# Nanobody Recognition of a Helix-Loop Surface on a TerB Family Protein

The target was the TerB family tellurite resistance protein from Saprospiraceae bacterium.

Target sequence: MSIFEQPERVRKELIALLFKMVRSDHTIDQKEWAYILQVAETLGLDEGQVHEIFSNKEIYVLHPPKSERERMTILYYLLFLMKIDGHIDQREKDLIREYGFKLGFRTAMTDEMIVLIQDHAQKKFDPELMLDKIRKYSN

Starting nanobody (the binder): QVQLVESGGGLVQAGGSLRLSCAASGITVSRSLMAWYRQDPGKQRALVARIDRRGNITYDDSVKGRFTISRDNAKNTVHLQMNSLKPEDTAVYYCNAFDLDTNEEYWGQGTQVTVSS

Predicted starting complex, target first:
């Protein structure tokens, strides 16, 4: 069963958010585009839908899911996207903190997730591993 | 071993055309994100055009309407048709492949494009 069972609209909102997080001063890099396609595939969206969302990203507004697990998975997707090019810079940290707050997370937990993702050498995302680590810090 | 070999660069007058080709081996272009990048001296490589597995295309705004990326799956080759060339298009152009199955990225050696006034 998919970790995201939300309506198609909500799944598209996540993809639009990923595109909004990417720098707008140049065309999206291959690594970032590939990651967004892989997230979209996990959400049951095809490449044509991804291109449509990219072209219209400003019309989508994220409605956070009720499930904490799903909200943590969204934050993980944002963090992994920001890490793809290397270290997360201050602009990216500020954006992550902003969206972490909107997703209902304390700033301290979001900051610890930033530290965890920067130290992680893993090339592919694994939300379940990150969720387990966050539970350790939340106790 | 993955190899990307670019060809078709050269010197051309402004307003002219060039066709770049990227012959791939060790990777299947139809299963990859294929792209052309450009690099100006002292700058990072910048994406010019991308074609995905289903044929969806993204262009940098500066080349829309003038450049066309295409793919020949039978020859395992990607092309960049460059029309209405401007001096500003002068750069080294690189073929890039991203294998969506392995998350590995590959670069060609680049081909020089020079557009004279």
């Amino acid at each position: 069963m998919s970790i995201f069972e939300q309506p198609e609209r909500v799944r598209k909102e996540l993809i639009a958010l990923l595109f909004k997080m990417v720098r707008s001063d140049h065309t999206i890099d291959q690594k970032e585009w590939a990651y967004i396609l892989q997230v979209a595939e996990t959400l049951g969206l095809d490449e044509g839908q991804v291109h449509e969302i990219f072209s219209n990203k400003e019309i989508y507004v994220l409605h956070p899911p009720k499930s904490e697990r799903e909200r943590m998975t969204i934050l993980y997707y944002l963090l992994f996207l920001m890490k793809i090019d290397g270290h997360i810079d201050q602009r990216e940290k500020d954006l992550i903190r902003e969206y972490g707050f909107k997703l209902g997370f304390r700033t301290a937990m979001t900051d610890e997730m930033i530290v965890l993702i920067q130290d992680h050498a893993q090339k592919k995302f694994d939300p379940e591993l990150m969720l387990d680590k966050i539970r350790k810090y939340s106790n | 071993q993955v190899q990307l070999v670019e060809s078709g660069g050269g010197l051309v007058q402004a307003g002219g055309s060039l066709r770049l080709s990227c012959a791939a081996s060790g990777i299947t272009v139809s299963r990859s994100l294929m792209a052309w990048y450009r690099q100006d001296p002292g700058k990072q490589r910048a994406l010019v055009a991308r074609i995905d597995r289903r044929g969806n295309i993204t262009y940098d705004d500066s080349v829309k309407g003038r450049f066309t990326i295409s793919r020949d799956n039978a020859k395992n080759t990607v092309h960049l048709q460059m029309n209405s060339l401007k001096p500003e298009d002068t750069a080294v152009y690189y073929c890039n492949a991203f294998d969506l199955d392995t998350n590995e990225e590959y670069w060609g050696q680049g081909t020089q494009v020079t557009v004279s006034s």

Structures and binding effects alike were computed, the effects from a structure prediction model's scoring of the interface; nothing was measured.

## The Edge of CDR2 and the CDR1 Contact

The first mutation, I57L, lay in CDR2 of the binder, where Ile57 made only marginal contact with His51 of the target. Scored against the starting nanobody, which was the best design so far, the mutant was predicted to be inconsequential. Leu57 kept the same marginal contact, probably because one apolar side chain had replaced another of similar size. The starting design was retained.

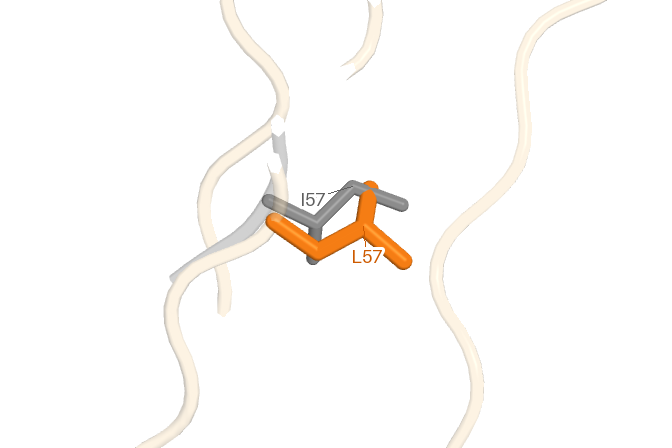
Close-up of I57L, with the old side chain in gray and the new one in orange; no target residue (blue) lies close enough to be drawn. Here and below, any dashes link polar atoms that lie close in one sampled model; the description keeps to bonds found in a majority of the models.

A35L changed CDR1, where the binder's small Ala35 packed against Gln30 of the target. Compared with the best design so far, this mutation was predicted to produce far looser binding. The model could not place the mutant reliably on the target, so no new contacts could be read. The larger Leu side chain may have been too bulky for a position that Ala had filled. The starting design remained the best.

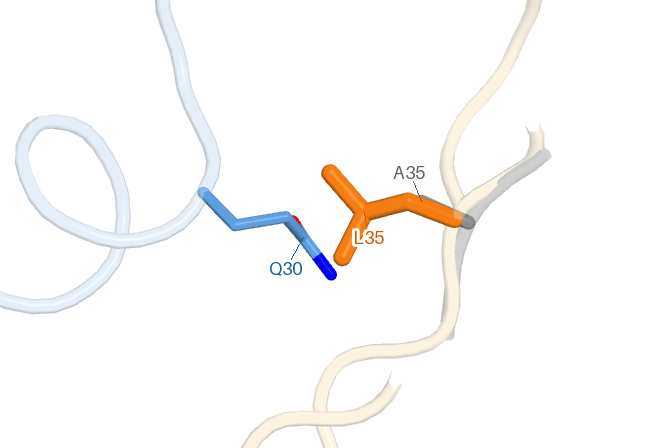
Close-up of A35L, laid onto the earlier design's pose, with Gln30 of the target.

## The Charged Face of CDR2

R53Q replaced a CDR2 arginine of the binder that packed against Glu47 of the target and formed a salt bridge with it. Swapped into the best design so far, the mutation was predicted to impair binding severely. No trustworthy arrangement of the complex emerged. Gln is polar but uncharged, so loss of the attraction to Glu47 was a likely contributor. The mutation was not kept.

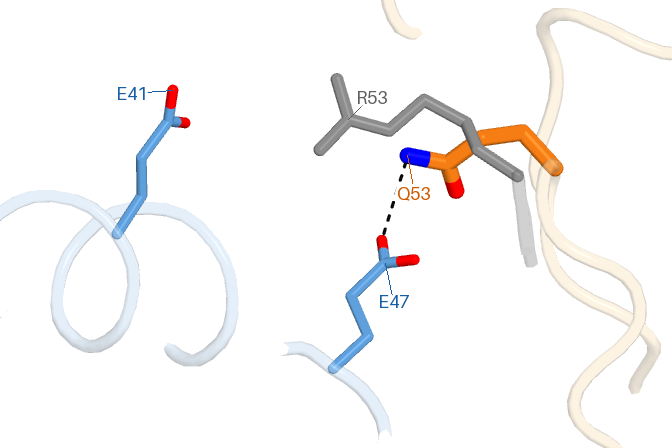
Close-up of R53Q, with Glu41 and Glu47 of the target.

R50F altered another CDR2 arginine. In the binder, the Arg50 side chain hydrogen-bonded to the backbone of Ile28 and to Gln30 of the target, and it packed against Trp33. The R50F mutant was scored as strongly detrimental to predicted binding. Its position on the target was too uncertain to interpret, but Phe cannot form side-chain hydrogen bonds, which probably left the polar partners unsatisfied. The best design so far was unchanged.

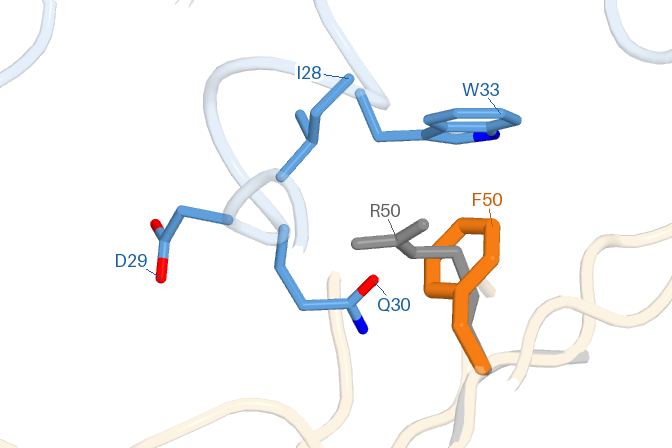
Close-up of R50F, laid onto the earlier design's pose, with Ile28, Asp29, Gln30 and Trp33 of the target.

D52N removed a negative charge from CDR2. Asp52 of the binder packed against Glu47 of the target, a residue of like charge, and hydrogen-bonded to His51. Beside the best design so far, D52N was predicted to give far looser binding. Relief of the repulsion from Glu47 might have been expected to help, yet the model found no dependable placement. The acid's charge may therefore have served a purpose that the contacts did not reveal. Asp52 was retained.

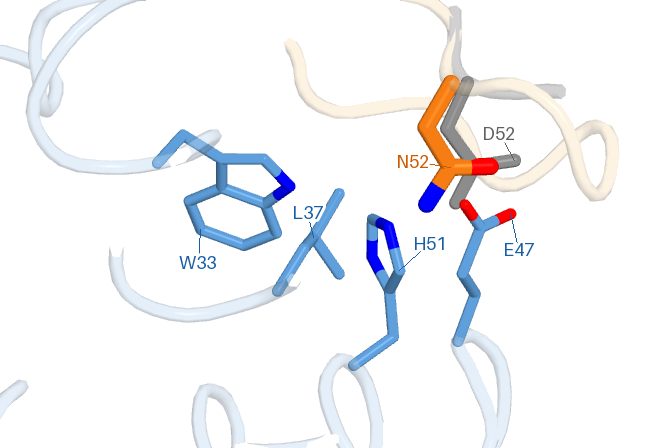
Close-up of D52N, laid onto the earlier design's pose, with Trp33, Leu37, Glu47 and His51 of the target.

R50Q returned to the arginine that contacted Ile28, Gln30 and Trp33 of the target, this time with a polar replacement. Swapped into the best design so far, it was predicted to impair binding severely. Again the mutant's pose could not be trusted. Gln retains hydrogen-bonding ability but is shorter than Arg and uncharged, so polarity alone was apparently not enough at this position. Arg50 stayed in the design.

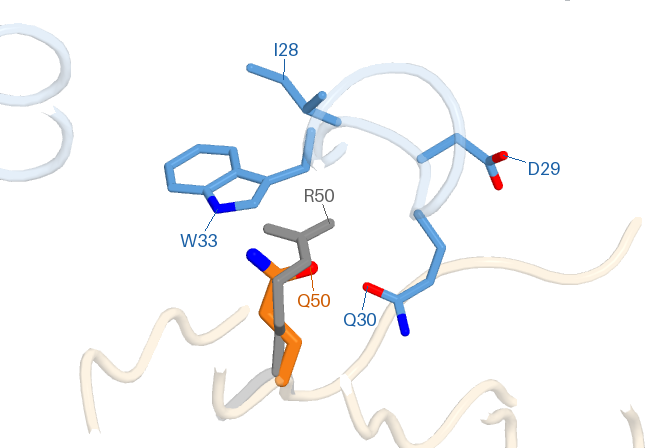
Close-up of R50Q, laid onto the earlier design's pose, with Ile28, Asp29, Gln30 and Trp33 of the target.

## The CDR3 Aromatic and the Arginine Facing Glu47

F98H changed CDR3, where Phe98 of the binder packed against Lys31 and Ala34 of the target. The mutant was scored as strongly detrimental to predicted binding, and its contacts could not be assigned with any confidence. His is also aromatic, but it is smaller and more polar than Phe, which probably weakened the apolar packing. The mutation was not carried forward.

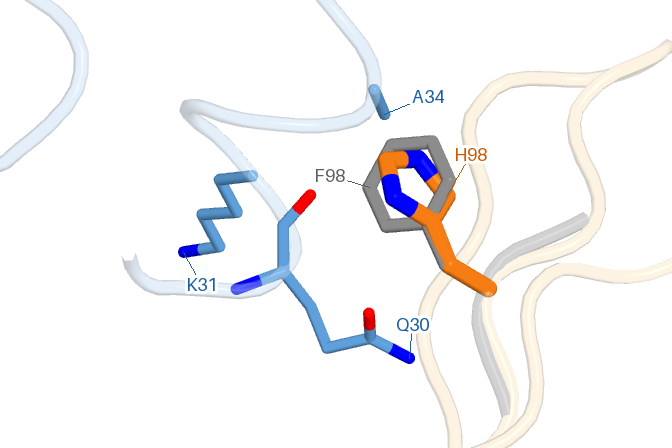
Close-up of F98H, laid onto the earlier design's pose, with Gln30, Lys31 and Ala34 of the target.

R53N again removed the binder arginine that packed against Glu47 of the target and formed a salt bridge with it. Compared with the best design so far, the mutant was predicted to bind far more loosely. The model did not settle on a credible complex. Asn is both neutral and much shorter than Arg, so it could offer Glu47 no opposite charge. The starting design still stood.

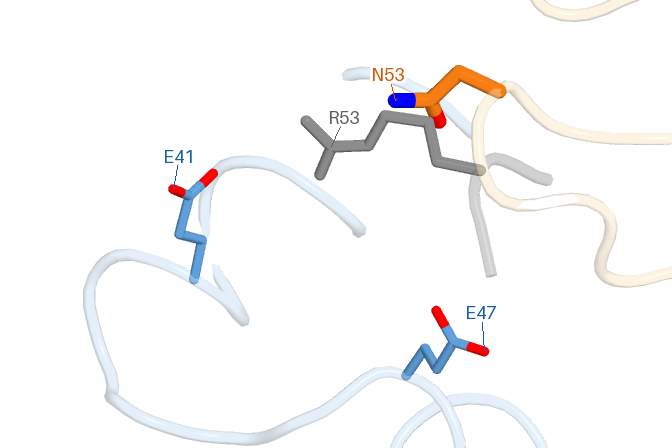
Close-up of R53N, with Glu41 and Glu47 of the target.

R53T placed a small hydroxyl-bearing residue at the same position, again in place of the salt bridge and packing with Glu47. Swapped into the best design so far, the mutation was predicted to impair binding plainly, though this time the complex could be interpreted. Thr53 hydrogen-bonded to Glu47. Elsewhere in the binder, Ala35 lost its packing against Gln30, and Tyr37 lost its hydrogen bonds to Asp29 and to the backbone of Gln30. One neutral hydrogen bond probably did not replace the charged contact. Arg53 was kept.

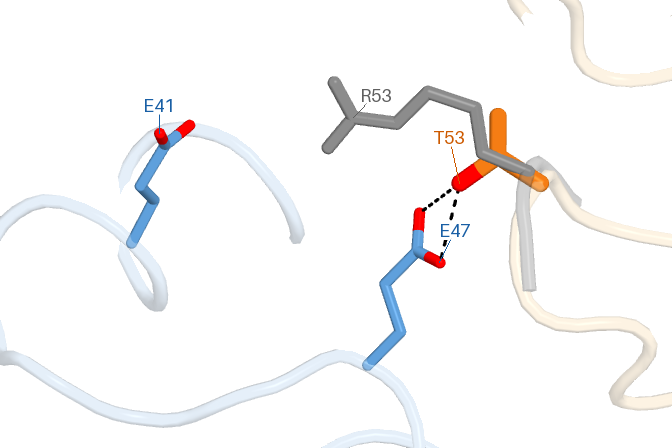
Close-up of R53T, with Glu41 and Glu47 of the target.

## From CDR1 to the Surface around His51

A35P revisited the CDR1 alanine that packed against Gln30 of the target. The mutant was scored as strongly detrimental to predicted binding, without a pose firm enough to show new contacts. Pro is not much larger than Ala, but it restricts the backbone, which may have disturbed the loop. Ala35 remained in place.

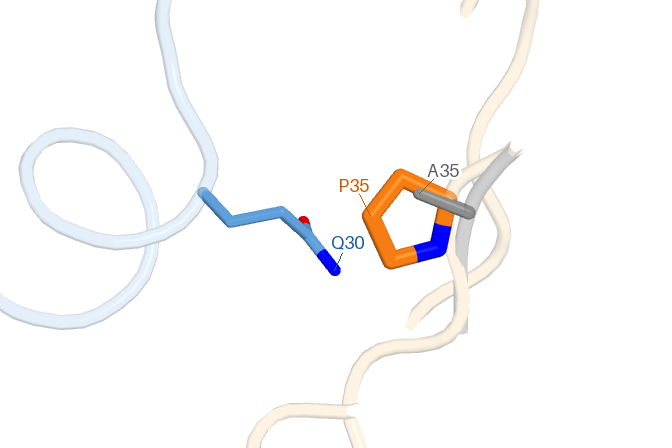
Close-up of A35P, laid onto the earlier design's pose, with Gln30 of the target.

D52Y replaced the CDR2 acid that lay near Glu47 and hydrogen-bonded to His51 of the target. Compared with the best design so far, the mutation was predicted to produce far looser binding. No reliable contacts could be assigned to Tyr52. The new residue was much larger and lacked the acid's charge, and either difference could have contributed. The starting design was again retained.

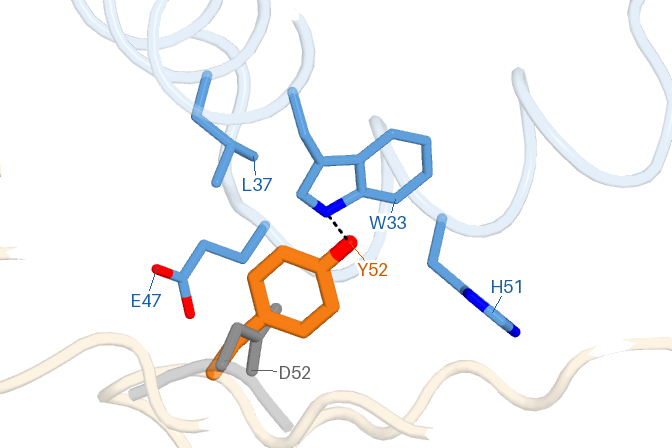
Close-up of D52Y, with Trp33, Leu37, Glu47 and His51 of the target.

N56L exchanged a polar CDR2 residue of the binder for an apolar one. Asn56 had packed against His51 of the target. Swapped into the best design so far, the mutation was predicted to boost binding. Leu56 still packed against His51, while Tyr37 lost its hydrogen bond to Asp29 and Glu105 no longer sat close to that like-charged residue. Leu probably suited this packing contact better because it had no polar group to bury. The N56L mutant became the best design so far.

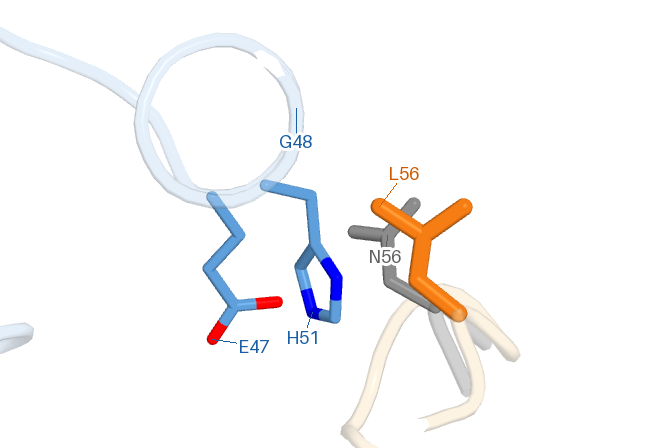
Close-up of N56L, with Glu47, Gly48 and His51 of the target.

## The CDR3 Acid and the Tip of CDR2

E105D, tested in the N56L background, shortened a CDR3 acid of the binder. Glu105 made only slight contact with Gln30 and Lys31 of the target. The mutant was scored as plainly detrimental to predicted binding. Asp105 kept a faint contact with Lys31 alone, perhaps because its side chain was shorter. Leu47 and Phe98 also lost packing against Gln30, and Arg54 lost a salt bridge with Asp46; the contacts did not show how the mutation caused these more distant changes. Glu105 was kept.

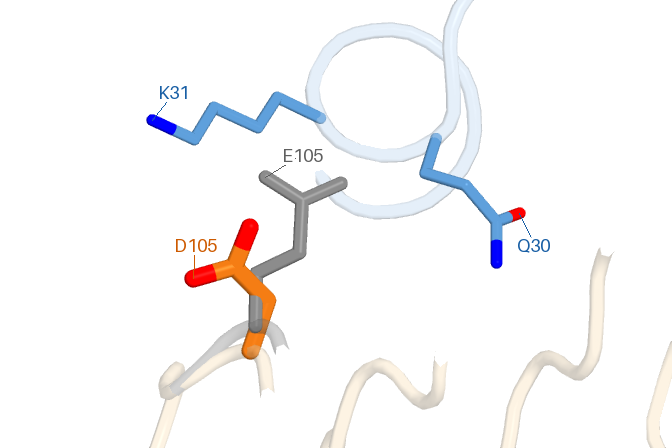
Close-up of E105D, with Gln30 and Lys31 of the target.

D52E lengthened the CDR2 acid, which in the N56L design hydrogen-bonded to His51 of the target and lay near like-charged Glu47. Compared with the best design so far, the mutant was predicted to bind about equally well. Glu52 hydrogen-bonded to Trp33 and His51 and packed against both, as well as against Glu47. Leu100 gained packing against Gln38, but Leu33 lost packing against Trp33, Leu47 lost packing against Gln30, and Arg53 lost its salt bridge with Glu47. These gains and losses may have offset one another. Asp52 was retained.

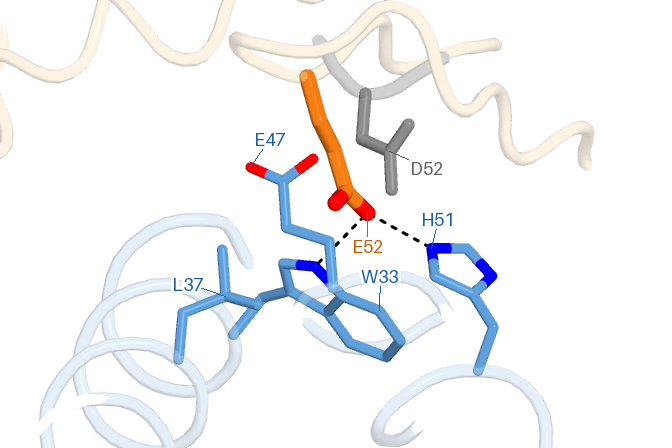
Close-up of D52E, with Trp33, Leu37, Glu47 and His51 of the target.

R54G removed an entire charged side chain from CDR2. Arg54 of the binder had formed a salt bridge with Asp46 of the target and packed against Glu47. The R54G mutant was scored as beneficial to predicted binding. The backbone of Gly54 hydrogen-bonded to Glu47, and Asp52 gained a hydrogen bond to, and packing against, Trp33. Leu47 lost packing against Gln30, and Arg53 lost its salt bridge with Glu47. The new Asp52 contacts may have compensated, although the contacts alone did not fully explain the gain. The mutation was carried forward.

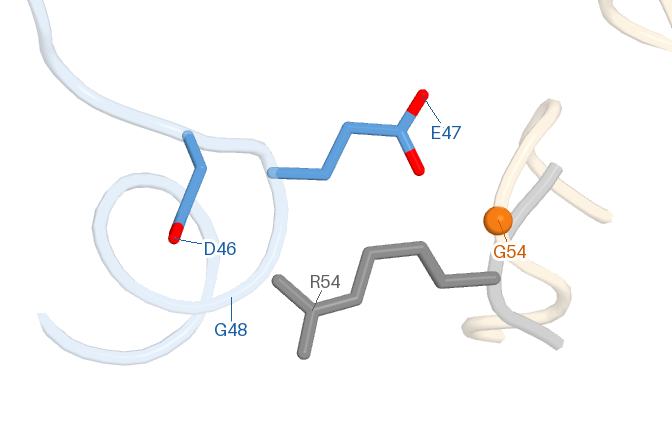
Close-up of R54G, with Asp46, Glu47 and Gly48 of the target.

## The Assembled Interface

The best design overall was N56L + R54G, predicted to bind better than the starting nanobody, with moderate confidence in its modelled interface.

Final nanobody: QVQLVESGGGLVQAGGSLRLSCAASGITVSRSLMAWYRQDPGKQRALVARIDRGGLITYDDSVKGRFTISRDNAKNTVHLQMNSLKPEDTAVYYCNAFDLDTNEEYWGQGTQVTVSS

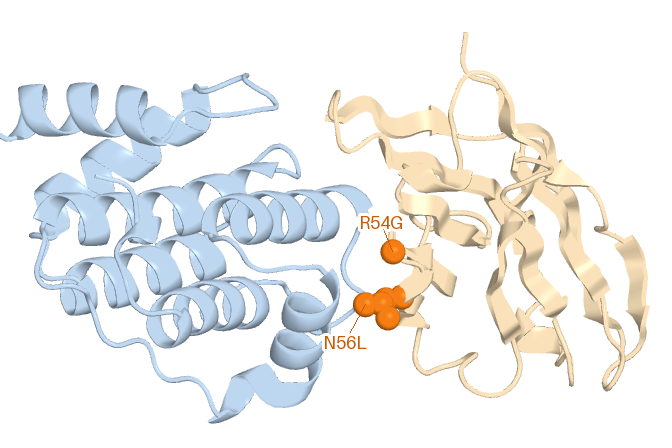
The whole final complex, with the target in pale blue, the binder in pale orange and the side chains that differ from the start as orange spheres.

## What This Target Wanted from a Binder

The predictions favored a long, charged arginine at binder position 50, facing Ile28 and Trp33 of the target; neither an aromatic nor a neutral polar replacement sufficed. They favored an acid at position 52, near Trp33 and His51, where Asp and Glu scored about equally but Asn and Tyr did not hold up. Arginine was also favored at position 53. Its salt bridge with Glu47 could not be the whole reason, however, since that contact was absent from the final model.

In CDR1, small, unconstrained Ala35 was preferred to Leu or Pro beside Gln30. In CDR3, Phe98 was preferred to His against Lys31 and Ala34, and Glu105 to the shorter Asp. An apolar Leu56 suited the surface at His51, while Ile or Leu served equally at position 57.

The acidic patch at Asp46 and Glu47 did not reward every positive charge: glycine was favored over arginine at position 54. The predictions therefore advised against neutralizing Arg50, Asp52 or Arg53, adding bulk at position 35, or assuming that each additional salt bridge would strengthen binding.